Mutating a minibinder against a cupin domain protein

The target is a cupin domain-containing protein from Pseudomonadota.

Target sequence: MRAEVLLKTSASWDGKAYAAYPKGKPELTLLKITIPPHTNLPWHTHPMPNAAYVLSGSLTVEKKADGLQKPLRTGDTLPEMVGETHRGFTGDEAVELLVFYAGSPGMALSHPAD

Starting binder: QLVEDLSDEQRTALADQYARLYLRLKRAIKRGDSPGRVARNARDLQAVIDRYGLTNETIAAMPAV

Computed backbone of the complex, before any changes:
Amino acid sequence: MRAEVLLKTSASWDGKAYAAYPKGKPELTLLKITIPPHTNLPWHTHPMPNAAYVLSGSLTVEKKADGLQKPLRTGDTLPEMVGETHRGFTGDEAVELLVFYAGSPGMALSHPAD
Amino acid sequence: QLVEDLSDEQRTALADQYARLYLRLKRAIKRGDSPGRVARNARDLQAVIDRYGLTNETIAAMPAV
């Protein structure tokens, strides 16, 4: 058996340190998300630490405050921002990704923002 | 038609529609709009929730990355 570290960080991809896990009982969510080509997803925030892994394709994540972008391809990981408005978008390729959320019962995984 | 029956393109459009209605309601409350206007915005959002059978879990599963 071998173990490979795919992601180990205390900061989101924009360099901001994560503050804390949510208080209360944990509720873990793992989503498999498919996004078509030429798609701009809505602006939003997350209220908890979350991380993505790109199974296939390409995705760019954009921070609204300063326009900073993080391109992702197959095999990349993303420690996502908490509390900062961002969105993902695709170009010519669809993307398939897993996203893990370290939440608590009753928390939404995201909130629309502008 | 339930959210799990939608195509990827339809789910993307639904995520956009949900986000627009959610923000419209939130802004109306923050501005102190009349109770009637707030109630109309809330009904519009609820109609989308009801039409597609959205739950907290399925809202969370809409594309938001």

None of these binders was made or tested; all structures and binding effects are predictions.

The first variant made two mutations near the binder's C-terminus, P63→F and A64→F. Neither old residue had dependable contacts, since the starting design could not be placed confidently on the target. With both included, the binder was predicted to outbind the start, and it became the baseline. F63 lay against the target's P42, H44 and P112. F64 sat among the target's I33, I35, L41 and L97 and made a backbone hydrogen bond to H44. Hydrophobic bulk probably anchored the tail, though neither mutation can be credited alone.

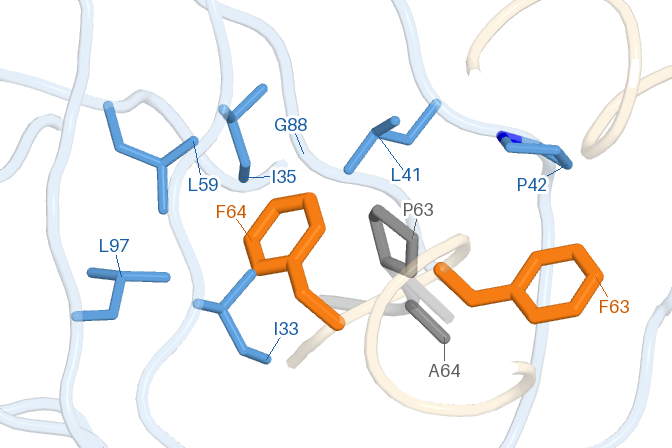
P63→F and A64→F near the target's I33, I35, L41, P42 and L97, with old side chains gray, new ones orange and target residues blue. Throughout, dashed lines are the polar contacts of just the one model drawn; the discussion ignores those that don't recur across predictions.

Next came E57→F and M62→L in the binder's third helix, where E57 rested on the target's L31 and M62 grazed L41 and P42. Were the binder to take on both, the predicted result would be a loss of binding. No reliable pose emerged to explain why.

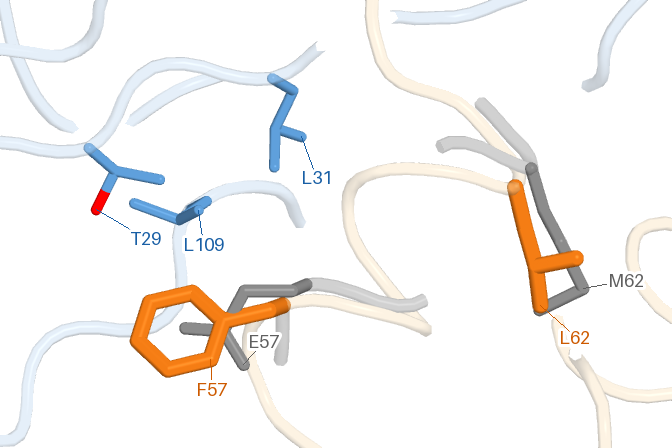
E57→F and M62→L with the target's T29, L31 and L109.

A19→M lengthened a first-helix side chain that lay against the target's P112. Predicted binding after this mutation was much weaker, and the binder's placement became uncertain. Alanine may fit a gap too tight for methionine.

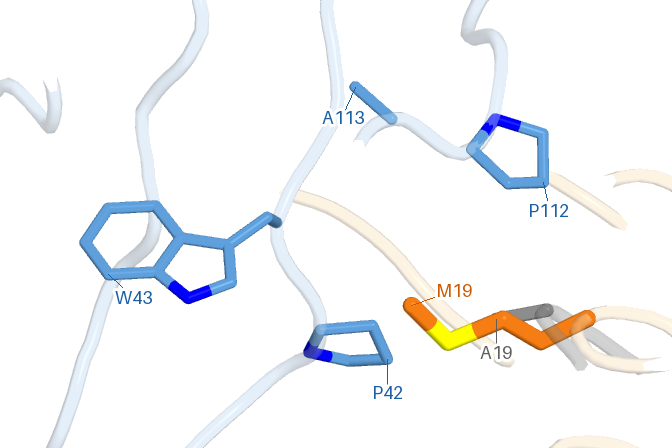
A19→M with the target's P42, W43, P112 and A113.

Its neighbor Y18, also in contact with the target's P112, was tried as Y18→R. This sharply weakened predicted affinity and left no trustworthy pose. Aromatic rings stack well on proline, and a flexible, charged arginine was probably a poor substitute.

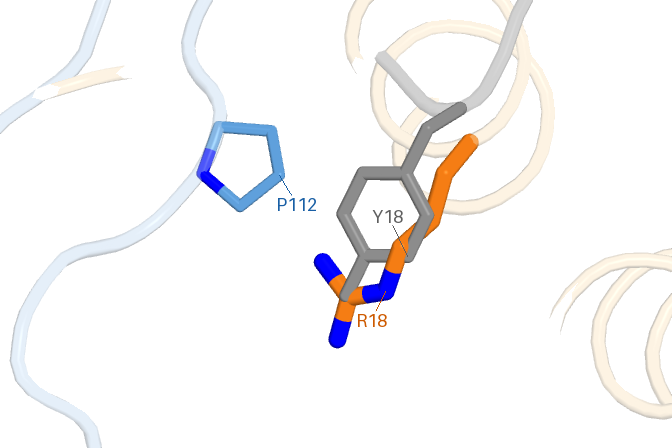
Y18→R beside the target's P112.

M62→F changed only the methionine that grazed the target's L41 and P42. With it, the binder was expected to bind more avidly, and this became the baseline. F62 made the same glancing contacts, but the binder's terminal V65 gained a backbone hydrogen bond to the target's H44. The benefit may have been indirect, through how the tail was seated.

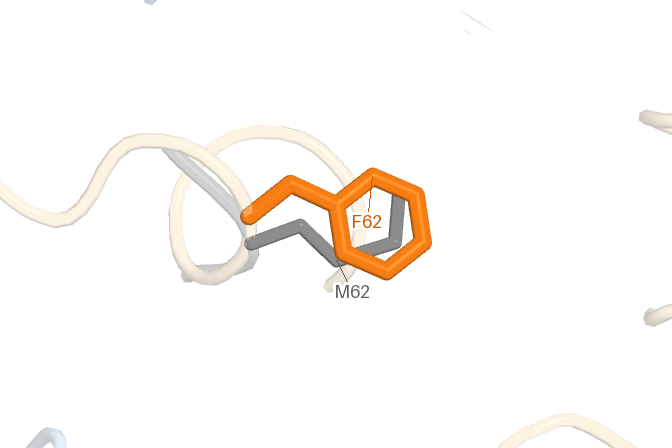
M62→F, with no target residue close enough to draw.

D8→I, A15→Y and A61→F replaced binder residues touching the target's P36, P42 and I33, respectively. As long as these were included, the binder was predicted to underperform the baseline badly. It had no dependable pose. Two large rings in place of alanines may have crowded the interface.

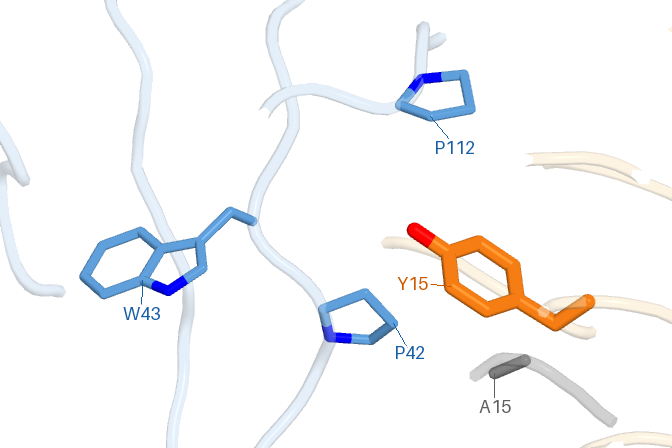
A15→Y with the target's P42, W43 and P112.

F63→S removed the ring nestled against the target's P42, H44, S110 and P112. The modelled result was a loss of binding. Serine hydrogen-bonded to the target's S110 and, through its backbone, to H44, but no longer reached either proline. Polar bonds apparently could not repay the lost ring packing.

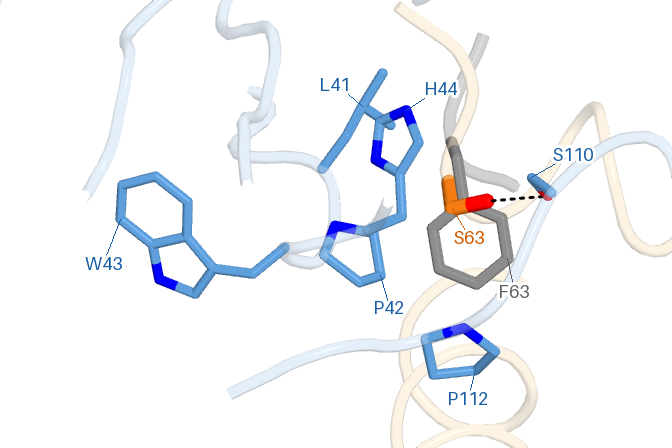
F63→S with the target's P42, H44, S110 and P112.

Another variant combined T12→H, A15→G and F64→A. The binder's T12 had skimmed the target's T39 and N40, A15 had rested on P42, and F64 had been surrounded by I33, I35, L41, L59, G88 and L97. Predicted binding afterward was much stronger, and all three mutations entered the baseline.

H12 packed against the target's T39 and hydrogen-bonded to the N40 backbone, while G15 only brushed P42. A64, restored to its starting identity, touched the target's I35 and made a backbone hydrogen bond to Y101. Smaller side chains may have let the binder settle better, but the gain belongs to the set. Extensive hydrophobic contact at 64 was evidently not required.

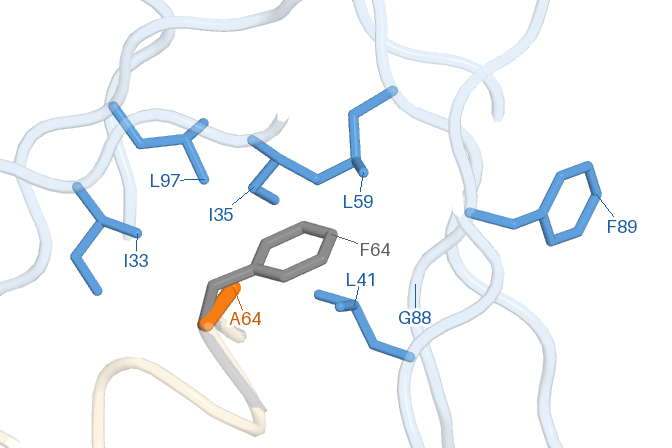
F64→A with the target's I33, I35, L41, L59 and L97.

D8→I returned, paired with N56→F. The binder's D8 lay on the target's P36, and N56 hydrogen-bonded to the M107 backbone. The pair greatly weakened predicted affinity. I8 reached the target's T34 as well as P36, and F56 leaned on L109, but the M107 bond was gone. The binder's A19, E57 and A64 also lost packing contacts, suggesting a shift that outweighed the gains.

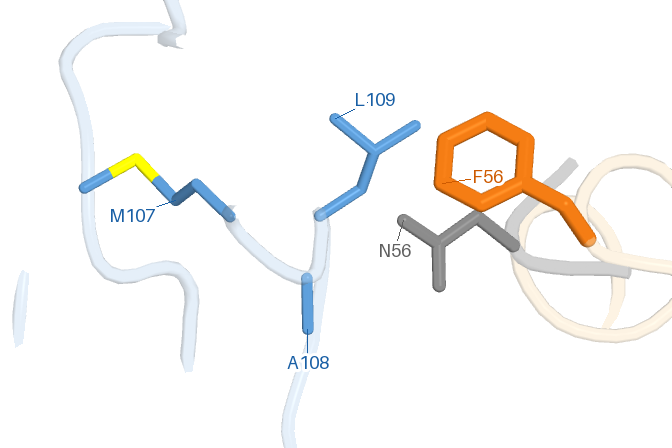
N56→F with the target's M107, A108 and L109.

D16→E, N56→D and T58→S were more conservative. The binder's D16 grazed the target's P42, N56 held its bond to M107, and T58 had no consistent partner. With these, the binder was expected to bind about as before, and the baseline stayed. E16 brushed the target's N40, D56 brushed M107 and L109, and S58 remained free. The M107 hydrogen bond therefore seemed dispensable, at least with a similarly sized polar replacement.

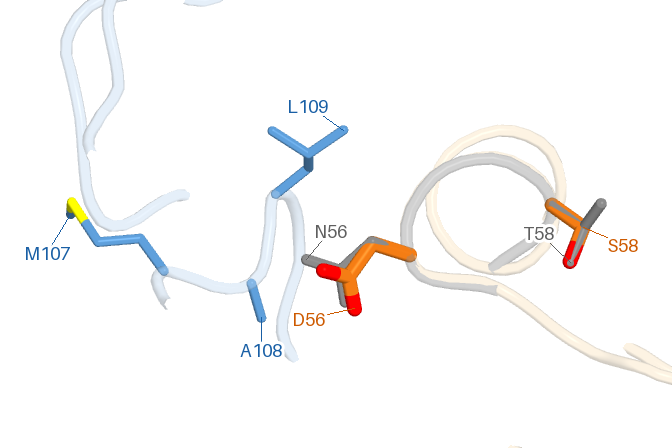
N56→D and T58→S with the target's M107, A108 and L109.

Q17→R and N41→Y altered first- and second-helix positions with no lasting target contact. With both included, the binder was predicted to track the baseline closely, and they were not kept. The new side chains found no steady partners either, which probably explains the indifference.

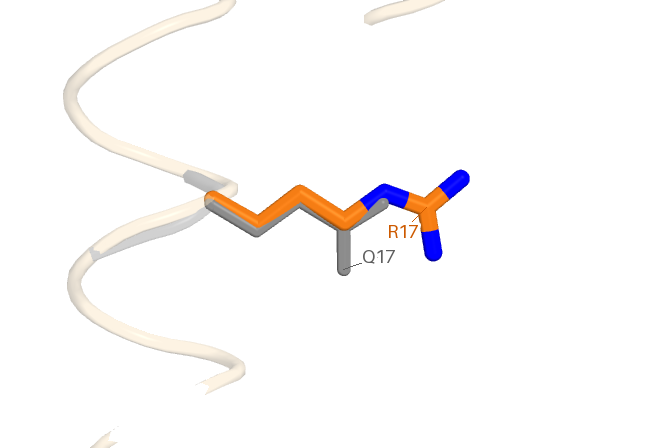
Q17→R, with no target residue within drawing range.

Y18→L, R27→Y and A60→K changed the binder's ring on the target's P112, its salt bridge to D114 and its alanine against L109. Together, they gave a large predicted loss of binding and no convincing pose. Any could have contributed, by removing a ring, breaking a charge pair or pushing lysine against a hydrophobic residue.

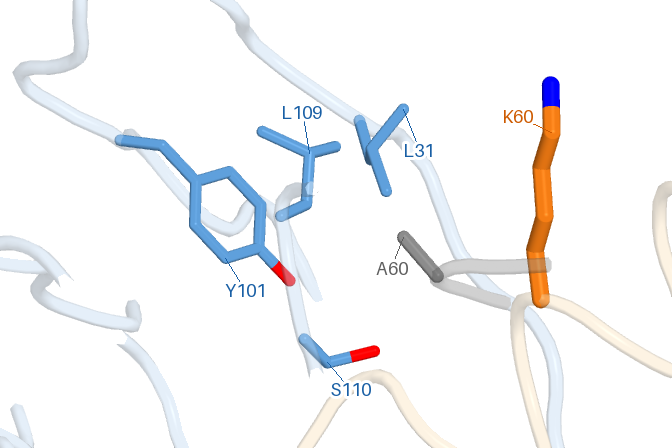
A60→K with the target's L31, Y101, L109 and S110.

R27→Y appeared again with H12→T and N56→L, at binder positions bonded to the target's D114, N40 and M107, respectively. Computed binding afterward was weaker. Y27 kept packing and a hydrogen bond with D114 but could not form a salt bridge. T12 only skimmed the target's T39, and L56 had no steady contact. Giving up several polar interactions likely added up.

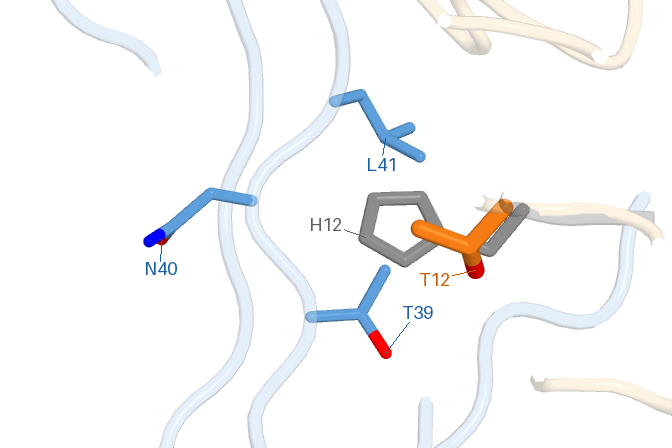
H12→T with the target's T39, N40 and L41.

N56→V, E57→I and A64→I introduced β-branched side chains where the binder met the target's M107, L31, and I35 and Y101, respectively. Predicted affinity fell steeply, and no pose was reliable. Branching at 56 and 57 may have strained the third helix. Size alone is a doubtful explanation at 64, which had earlier accommodated phenylalanine.

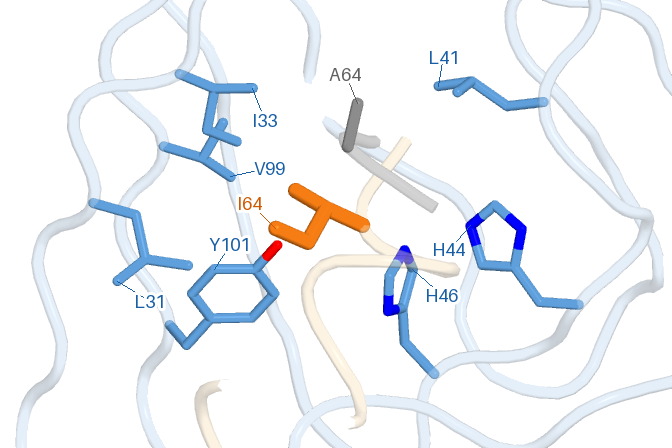
A64→I with the target's L31, I33, L41, H44 and Y101.

Y22→F, F62→A and F63→Q changed three of the binder's rings. Y22 lay on the target's P112, F62 grazed L41 and P42, and F63 spanned P42, H44, S110 and P112. With these, the binder was expected to bind far less avidly. F22 added contact with the target's H111 and A62 still grazed the same residues, while Q63 hydrogen-bonded to S110 but lost P42. The binder's A64 and V65 also lost backbone bonds to the target's Y101 and H46. Removing the rings at 62 and 63 probably unseated the tail.

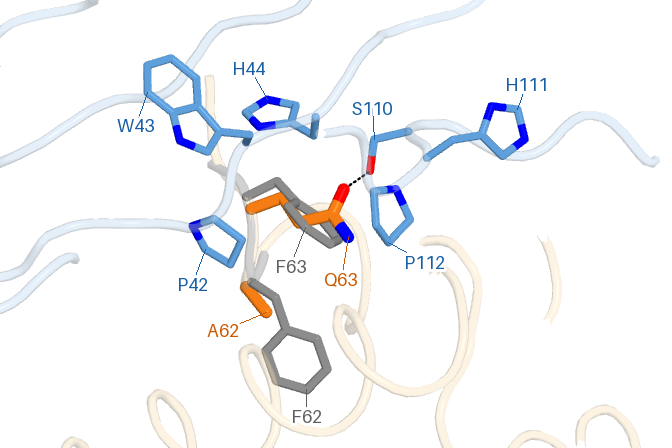
F63→Q and F62→A with the target's P42, H44, S110 and P112.

D16→E was also tried with L23→M and F62→Y. The binder's D16 and F62 touched the target only lightly around P42, while L23 covered P112, A113 and D114. The resulting binder was predicted to fall far short of the baseline. M23 and Y62 kept the same partners and E16 had none, so local contacts explained little. Elsewhere, the binder lost the bond from H12 to the target's N40 and the packing of A19 on P42 and V65 on L59.

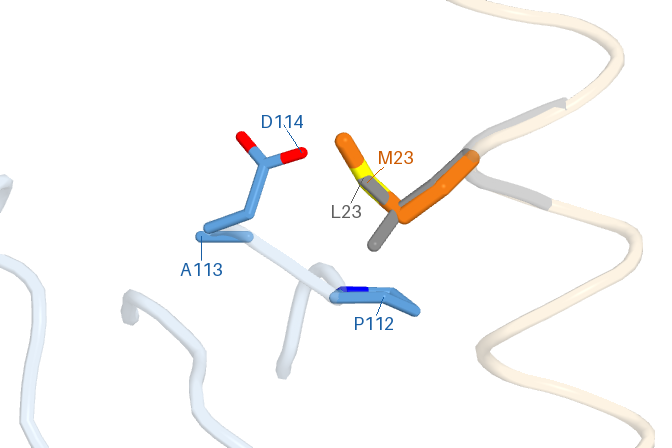
L23→M with the target's P112, A113 and D114.

A39→G trimmed a second-helix alanine with no regular target contact. The prediction was essentially no change in binding, and the baseline was retained. Glycine made no steady contact either, consistent with a position away from the interface.

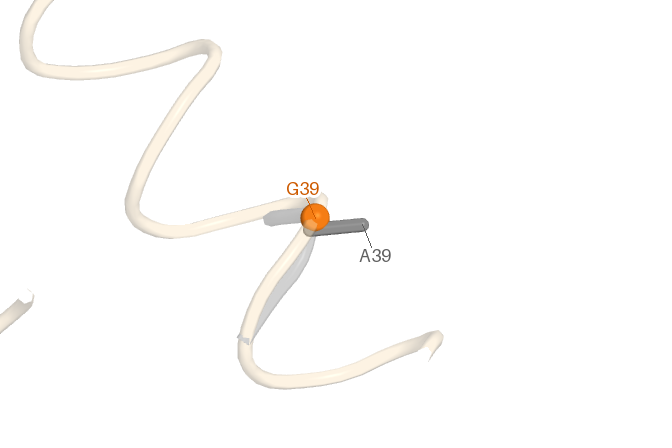
A39→G, with no target residue near enough to show.

D16→E, A60→P and F63→Y changed the binder's light touch on the target's P42, its alanine on L109 and its ring beside H44. Predicted binding afterward was much weaker. E16 and P60 kept their partners, and Y63 still packed on the target's P42, H44 and P112. However, the binder's N56 lost its bond to M107, E57 left L31 and A19 left P42. Proline may have distorted the third helix, though its effect was not isolated.

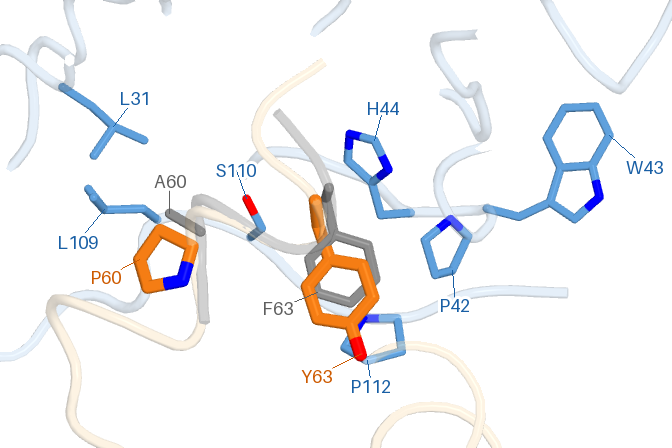
F63→Y and A60→P with the target's L31, P42, H44, L109 and P112.

The best design carried T12→H, A15→G, M62→F and P63→F. It had a confidently modelled interface and was predicted to bind far better than the start.

Final binder: QLVEDLSDEQRHALGDQYARLYLRLKRAIKRGDSPGRVARNARDLQAVIDRYGLTNETIAAFFAV

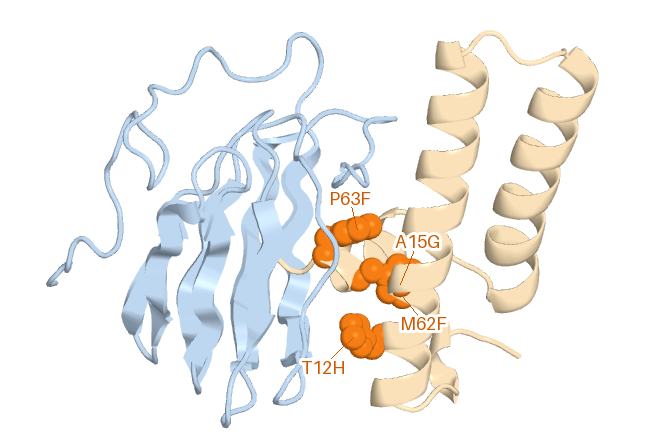
The final complex, with the target pale blue, the binder pale orange and side chains that differ from the start as orange spheres.

The predictions favor a binder that covers the target's P42 and P112 with well-fitted, largely nonpolar side chains. Single mutations supported an aromatic ring at binder position 18, a small alanine at 19, and phenylalanine at both 63 and, despite its slight contact, 62. The binder's Y22 and L23 complete the cover over P112.

At the tail, the favored design has A64 and V65 making backbone hydrogen bonds to the target's Y101, H44, H46 and H86, with valine against L59 and L78. Evidence from combined mutations also favors histidine at binder position 12 for the target's T39 and N40, arginine at 27 for D114, a small polar residue at 56, and small residues at 15 and 60.

The predictions argue against bulk at binder position 19, polar replacements for the rings at 18 and 63, and, less certainly, proline or lysine at 60. Adding hydrophobic residues at 8, 56 and 57 never helped in the combinations tried, while mutations at 17, 39, 41 and 58 made little predicted difference.